# What an ABC transporter ATPase asks of a small binder

The most distinctive residue of this site is a tyrosine in a surface loop, followed directly by an aspartate and a glutamine. Together they offer a binder an aromatic ring, a negative charge and exposed backbone. The loop belongs to the ATP-binding protein of an iron compound ABC transporter from Lactobacillaceae, a family of proteins that use ATP to drive transport across membranes. Around it lie helices with greasy patches and a few lysines.

The binder is a minibinder of 63 residues. Structures and outcomes alike are computed, not measured: each effect comes from comparing how a structure prediction model rates the interfaces.

Target sequence: MLKASQIDFSYGSKQLFNQFSLSLQEHQITTLIGPNGSGKSTLFRLLTRAIRPSAGTITLDGQDIWQLAAKDFAKKVAIVHQQNQLYDQITVKELVKMGRLPYHSLMGDEENGSARLQQIMQELEIADLADKFIAQLSGGQQQRVWLATALAQEPEYLFLDEPTTYLDLHFQYRFLDLVKKLNRKQNLTICMILHDLNQALQYSNQVILLNQGMIQKQGRPEEVITAQAIRQNFGIDCEMIETEQGKVLLMAGSEAK

Starting binder sequence: MLTKDELYDEAMSLLEFFLLNDFGFPPDGKITREEIEEAFDDPDLDPEFYKLLKKYKKLLEEQ

The loop residues are Y87, D88 and Q89. In the starting design, helix 1 of the binder lies against them through L7, E10 and L14, then continues to W146, M98 and L101 through F17 and F18. Helix 3 covers I90, E94, K97 and M98. This design is the first baseline, and each candidate is compared with the baseline of the moment.

## 1. E48I with L59E

Both changes are on the binder's helix 3. E48 forms a salt bridge with the target's K97 and packs against H104, while L59, near the far end of the helix, rests on Q89. The candidate swaps the acid for a greasy isoleucine and the greasy leucine for an acid.

The pair is expected to hurt, and the baseline stays. The model finds no dependable placement for this candidate, so there are no new contacts to read. Losing the negative charge that pairs with K97 is a likely part of the problem, but the two changes can't be separated.

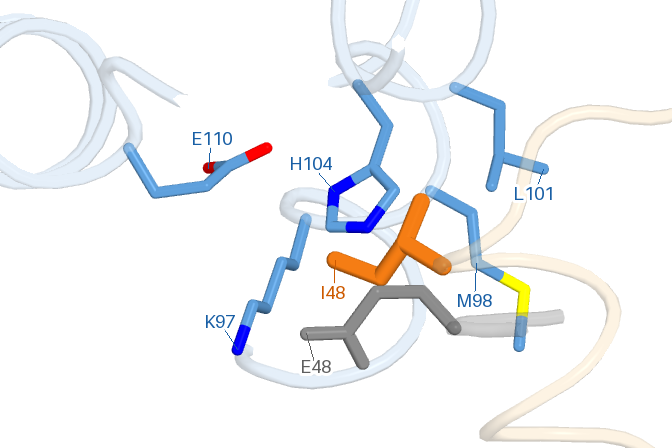
Close-up of E48I, with the old side chain in gray, the new one in orange and target residues including K97 and H104 in blue. Dashes in these pictures mark polar contacts in a single prediction; the discussion ignores those that don't recur across predictions.

## 2. D22R with E48D

D22, late in helix 1, packs against the target's L101 and P102. E48 again starts with its K97 salt bridge and H104 contact. Here D22 becomes a long, positive arginine, and E48 becomes aspartate, an acid one carbon shorter.

Predicted binding is about unchanged, so neither change is carried forward. R22 now packs on H104 and hydrogen-bonds to its backbone, while D48 keeps the salt bridge with K97. D46 of the binder loses its packing on L101. Gains and losses probably offset each other.

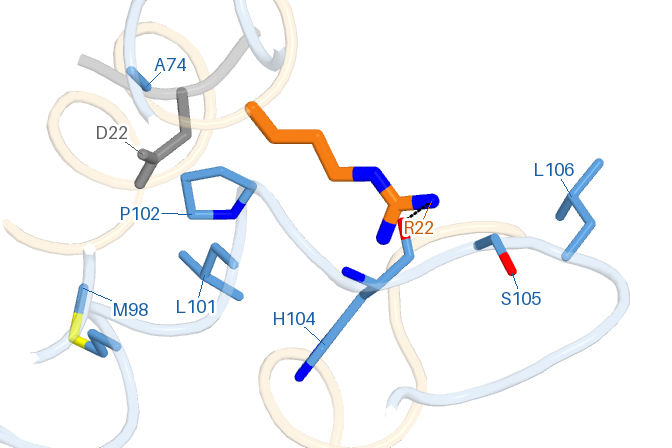
Close-up of D22R, with target residues including L101, P102 and H104.

## 3. F23L with Y56F

F23, at the end of helix 1, packs on the target's K71. Y56, on helix 3, packs on Q89 and I90. The first change replaces an aromatic ring with a smaller greasy side chain; the second removes only a hydroxyl.

The modelled interface deteriorates, and the baseline is kept. No reliable pose emerges, so the contacts can't say which change matters more. Either the lost ring at 23 or the lost polar group at 56 could contribute.

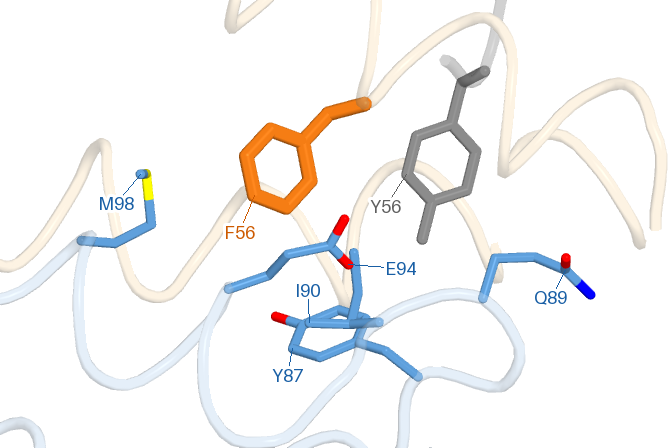
Close-up of Y56F, laid onto the earlier design's pose, with target residues including Q89 and I90.

## 4. L7F

L7 sits early in helix 1 and packs on the target's Q89. Phenylalanine is also greasy, but bulkier and aromatic.

This candidate is expected to be a weaker binder, so leucine stays. The model can't place it with confidence. As both residues are hydrophobic, the extra size is the more likely trouble.

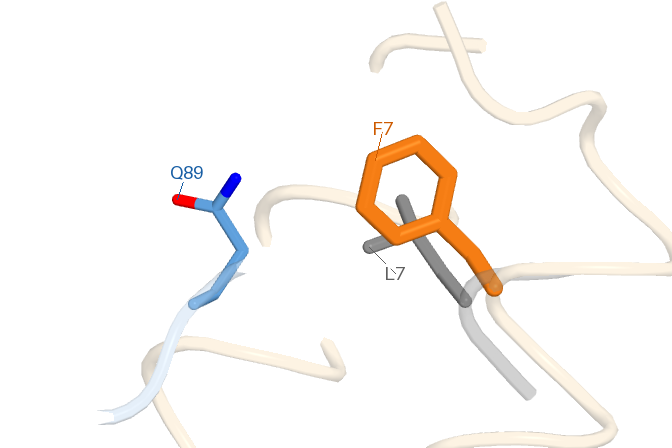
Close-up of L7F beside the target's Q89.

## 5. D28G

D28 lies in the loop after helix 1, where it makes only glancing contact with the target's R52 and W66. Glycine removes the side chain and its charge.

Predicted binding is much the same, and the baseline keeps D28. G28 still grazes W66, while the slight contact with R52 is gone. An aspartate that does so little at the interface probably has little to lose.

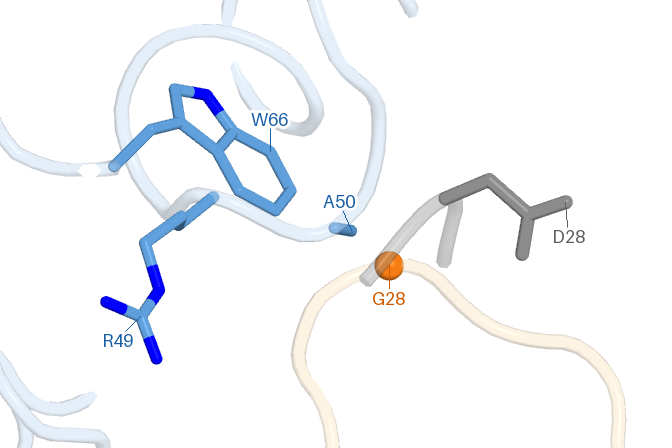
Close-up of D28G, with the target's R49, A50 and W66.

## 6. E10R

E10, on helix 1, faces the tyrosine loop. It packs on the target's Y87 and its side chain hydrogen-bonds to the backbone of D88 and Q89, but its negative charge also sits close to that of D88. Arginine reverses the charge and is longer.

The change is expected to hurt, and E10 remains in the baseline. No trustworthy pose is available. A positive charge ought to suit D88, so charge alone doesn't explain the result; arginine's greater length may count against it.

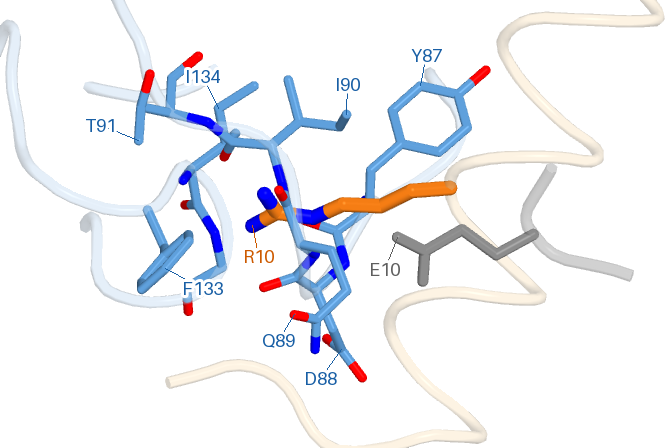
Close-up of E10R, laid onto the earlier design's pose, with target residues including Y87, D88 and Q89.

## 7. F17M

F17, in the middle of helix 1, packs on the target's W146. Methionine keeps the position greasy but gives up the ring.

The modelled interface neither gains nor loses appreciably, and the baseline is retained. M17 touches both M98 and W146. Elsewhere, S13 gains a hydrogen bond to Y87 and D22 loses its packing on L101. This spot seems to need a sizeable hydrophobic side chain more than an aromatic one.

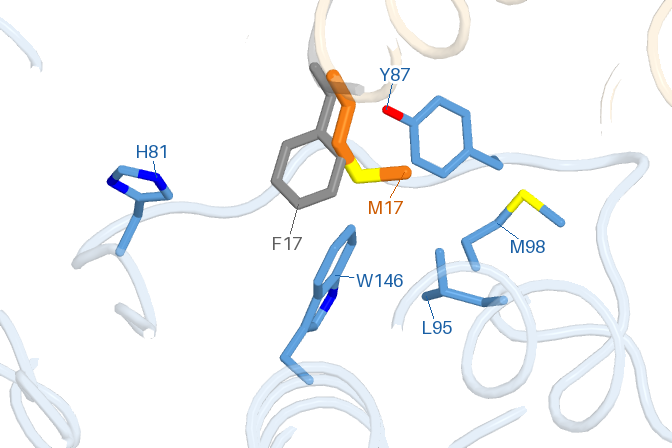
Close-up of F17M, with target residues including Y87, M98 and W146.

## 8. E10Q with N21L

Position 10 is changed again, this time to glutamine, which is about the size of glutamate but uncharged. E10 still has its Y87 packing, its hydrogen bonds to the loop backbone and its awkward closeness to D88. Further along helix 1, N21 only grazes the target's A70 and A74; leucine makes it greasy.

Predicted binding is improved by a large margin, and both changes enter the baseline. Q10 packs on Y87 and D88, and hydrogen-bonds to the side chain of D88 and to the backbone of L86 and D88. L21 packs on L101. D22 gains a salt bridge with K71 but loses its packing on L101, S13 bonds to Y87, and Y56 bonds to the backbone of Q89. Relief from the like charge at D88 is a plausible contributor, though the pair can't be split.

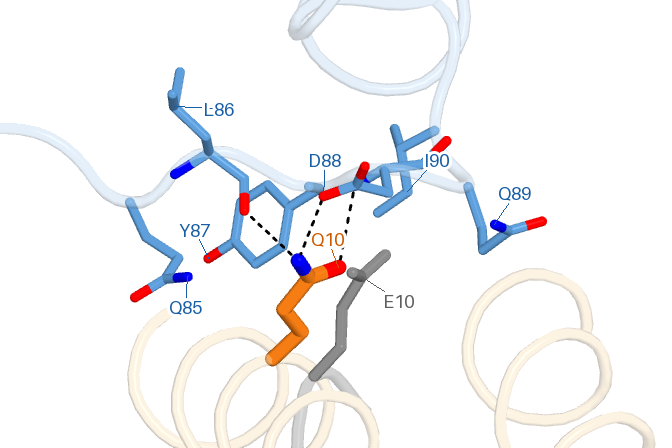
Close-up of E10Q, with target residues including Y87, D88 and Q89.

## 9. F18Y

F18, on helix 1, packs on the target's L101. Tyrosine keeps the ring and adds a hydroxyl.

This candidate is expected to be a stronger binder, and Y18 joins the baseline. The new side chain still packs on L101. Elsewhere, F25 now packs on A50, and Y56 gains a hydrogen bond to the backbone of D88. Y18 itself shows no new contact, so the reason for the gain remains unclear.

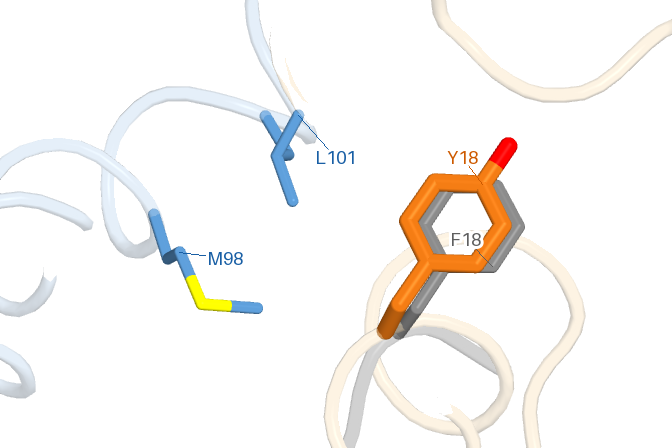
Close-up of F18Y, with the target's M98 and L101.

## 10. L2R

L2, in the loop before helix 1, packs on the target's D88. Arginine is longer and brings a positive charge.

Predicted binding is essentially unchanged, and the baseline keeps leucine. R2 still packs on D88 and adds a salt bridge to it. The contacts don't show why this apparently favorable pairing brings no overall gain.

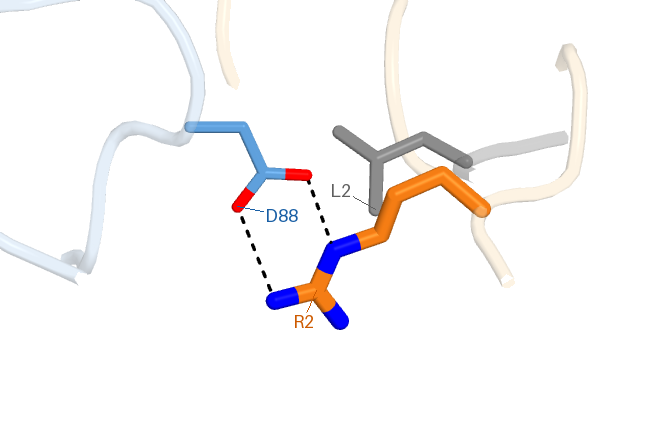
Close-up of L2R beside the target's D88.

## 11. L2I with Q10H

L2 still packs on D88, and Q10 holds its hydrogen bonds to the target's loop. Isoleucine is a close relative of leucine with a different branching; histidine replaces the flexible amide with a ring.

The modelled interface deteriorates severely, so the baseline stands. The model gives no dependable pose. Histidine may not reproduce the polar contacts of glutamine, but L2I travels with it and can't be cleared.

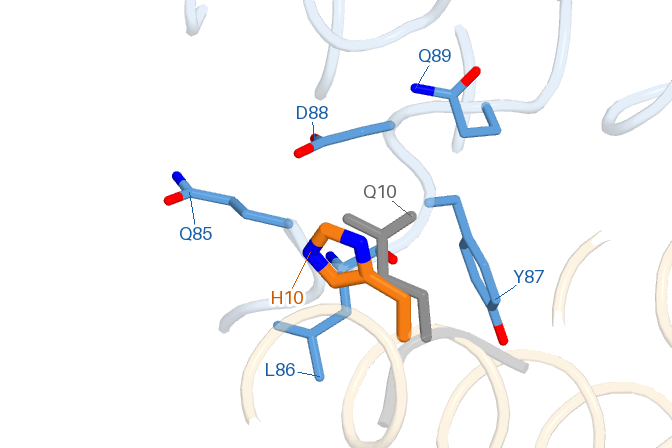
Close-up of Q10H, with target residues including Y87, D88 and Q89.

## 12. Q10V

This candidate changes position 10 alone. Q10 hydrogen-bonds to D88 and to the backbone of L86 and D88, and packs on Y87. Valine is smaller and purely greasy.

The change is expected to hurt badly, and glutamine is kept. Again there is no reliable pose to examine. Valine's side chain can't form hydrogen bonds, which probably leaves the polar loop poorly served.

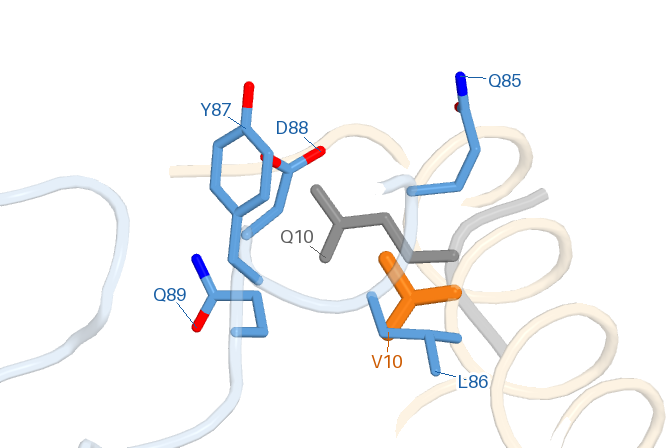
Close-up of Q10V, with target residues including L86, Y87 and D88.

## 13. F25V with Y56S

F25, in the loop after helix 1, packs on the target's A50. Y56, on helix 3, packs on Q89 and I90 and hydrogen-bonds to the backbone of D88 and Q89. Valine trims the first side chain; serine keeps a hydroxyl at the second but removes the ring.

This candidate is expected to be a much weaker binder, and neither change is adopted. It has no confident placement. Loss of bulk is the common thread, but the share owed to each position is unknown.

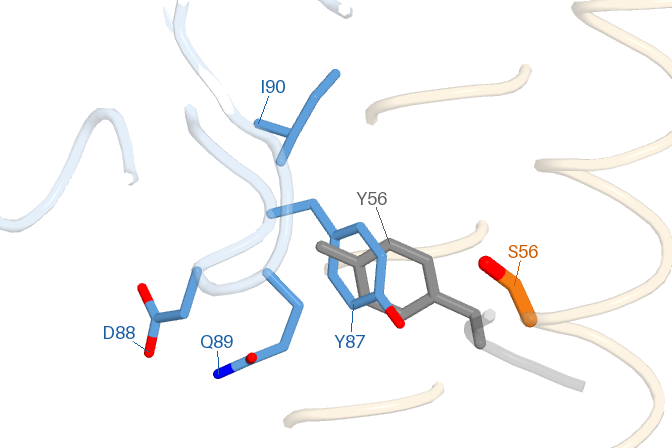
Close-up of Y56S, with the target's Y87, D88, Q89 and I90.

## 14. L21M with F25M

L21, on helix 1, lightly touches a greasy stretch of the target that includes A74, M98 and L101. F25 packs on A50. Both become methionine, which is flexible and hydrophobic.

Predicted binding holds level, and the baseline keeps L21 and F25. M21 packs on L101, P102 and Q153, while M25 shifts its packing to W66. In exchange, L14 loses I90 and F17 loses T149. These exchanges may roughly cancel.

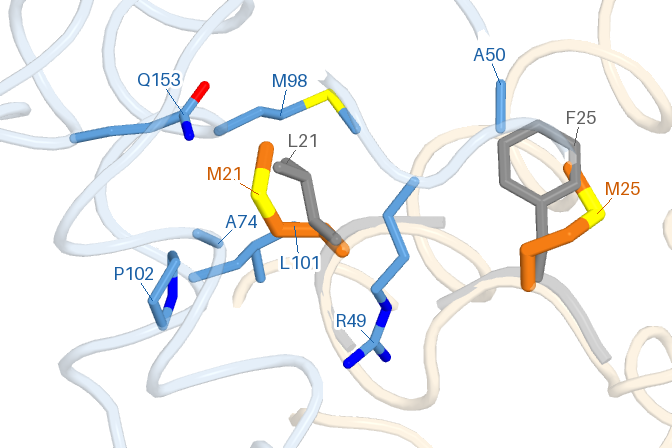
Close-up of L21M and F25M, with target residues including A50, L101 and P102.

## 15. E62A

E62, near the end of helix 3, has no steady contact with the target. Alanine removes its charge and most of its side chain.

The prediction barely moves, and E62 stays in the baseline. A62 makes no steady contact either, which fits a position outside the interface.

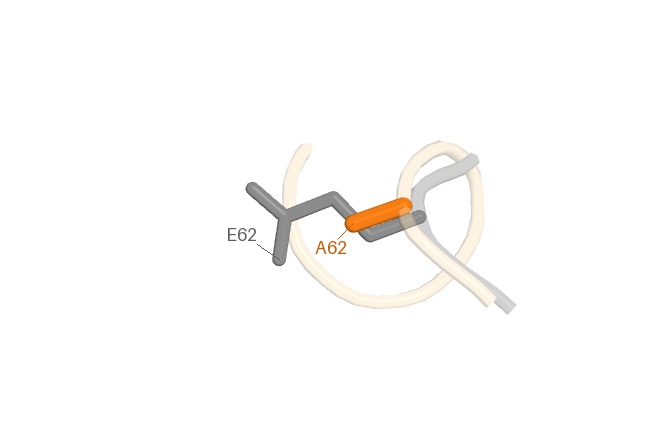
Close-up of E62A, where no target residue is close enough to be drawn.

## 16. F25P with E48D

F25 packs on the target's A50, and E48 has its salt bridge with K97 and its contact with H104. Proline is a smaller hydrophobic residue; aspartate is the shorter acid already seen at 48.

The modelled interface improves, and both changes are carried forward. P25 packs on A50 and W66. D48 keeps H104, but its salt bridge with K97 is no longer seen. L21 now packs on L101 and P102, D22 regains L101, and F17 loses T149. The added greasy contacts may outweigh the lost charge pairing, though the pair can't be untangled.

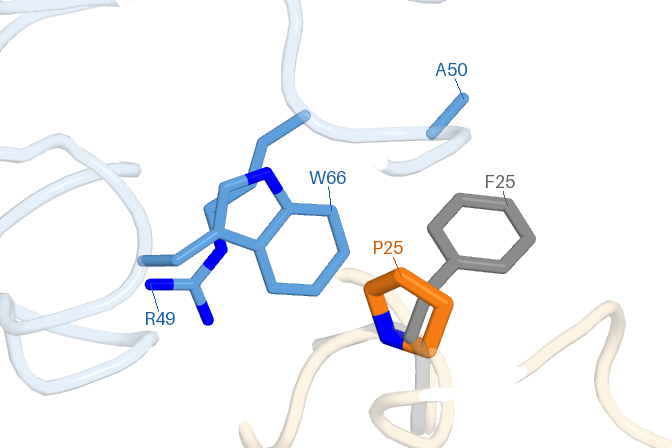
Close-up of F25P, with the target's R49, A50 and W66.

## 17. F49L

F49, on helix 3, packs on the target's M98 and L101. Leucine stays hydrophobic but is smaller and has no ring.

Predicted binding is reduced, and phenylalanine remains. L49 only brushes M98 and loses L101, while L21 picks up A74 elsewhere. Leucine is probably too small to fill the space the ring occupies.

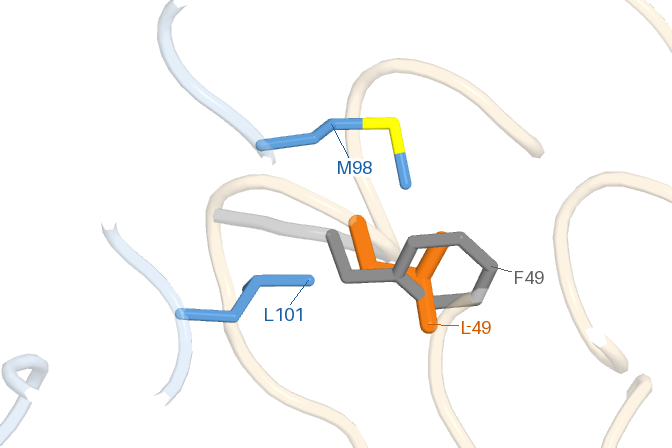
Close-up of F49L, with the target's M98 and L101.

## The best design and what the target wants

The overall best is the baseline set by candidate 16. It carries E10Q, F18Y, N21L, F25P and E48D, and is predicted to bind far better than the start.

Final binder sequence: MLTKDELYDQAMSLLEFYLLLDFGPPPDGKITREEIEEAFDDPDLDPDFYKLLKKYKKLLEEQ

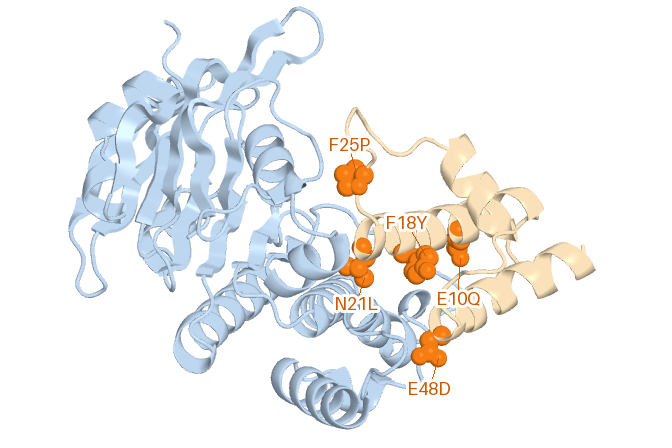
The whole final complex, with the target in pale blue, the binder in pale orange and the side chains that differ from the start as orange spheres.

The predictions favor a polar, uncharged side chain facing the Y87 to Q89 loop. Glutamine at binder position 10 belongs to the best design, and valine there is costly on its own. Arginine also fares worse, while histidine was tried only alongside L2I. Nearby, leucine at 7 is preferred to phenylalanine, and Y56 looks worth keeping, although both of its replacements came with another change.

The greasy surface around M98, L101 and W146 calls for hydrophobic bulk. F49 is clearly favored over leucine, tyrosine is favored over phenylalanine at 18, and position 17 accepts phenylalanine or methionine. Leucine at 21 and proline at 25 sit in the best design, but each arrived with a partner, so their separate worth is open.

Near K97 and H104, an acid at 48 is the safer choice; glutamate and aspartate both appear in good designs, and the one greasy replacement came with L59E. Positions 28 and 62 seem free to vary. What the predictions advise against is a purely greasy side chain at 10, extra bulk at 7 and a smaller side chain at 49.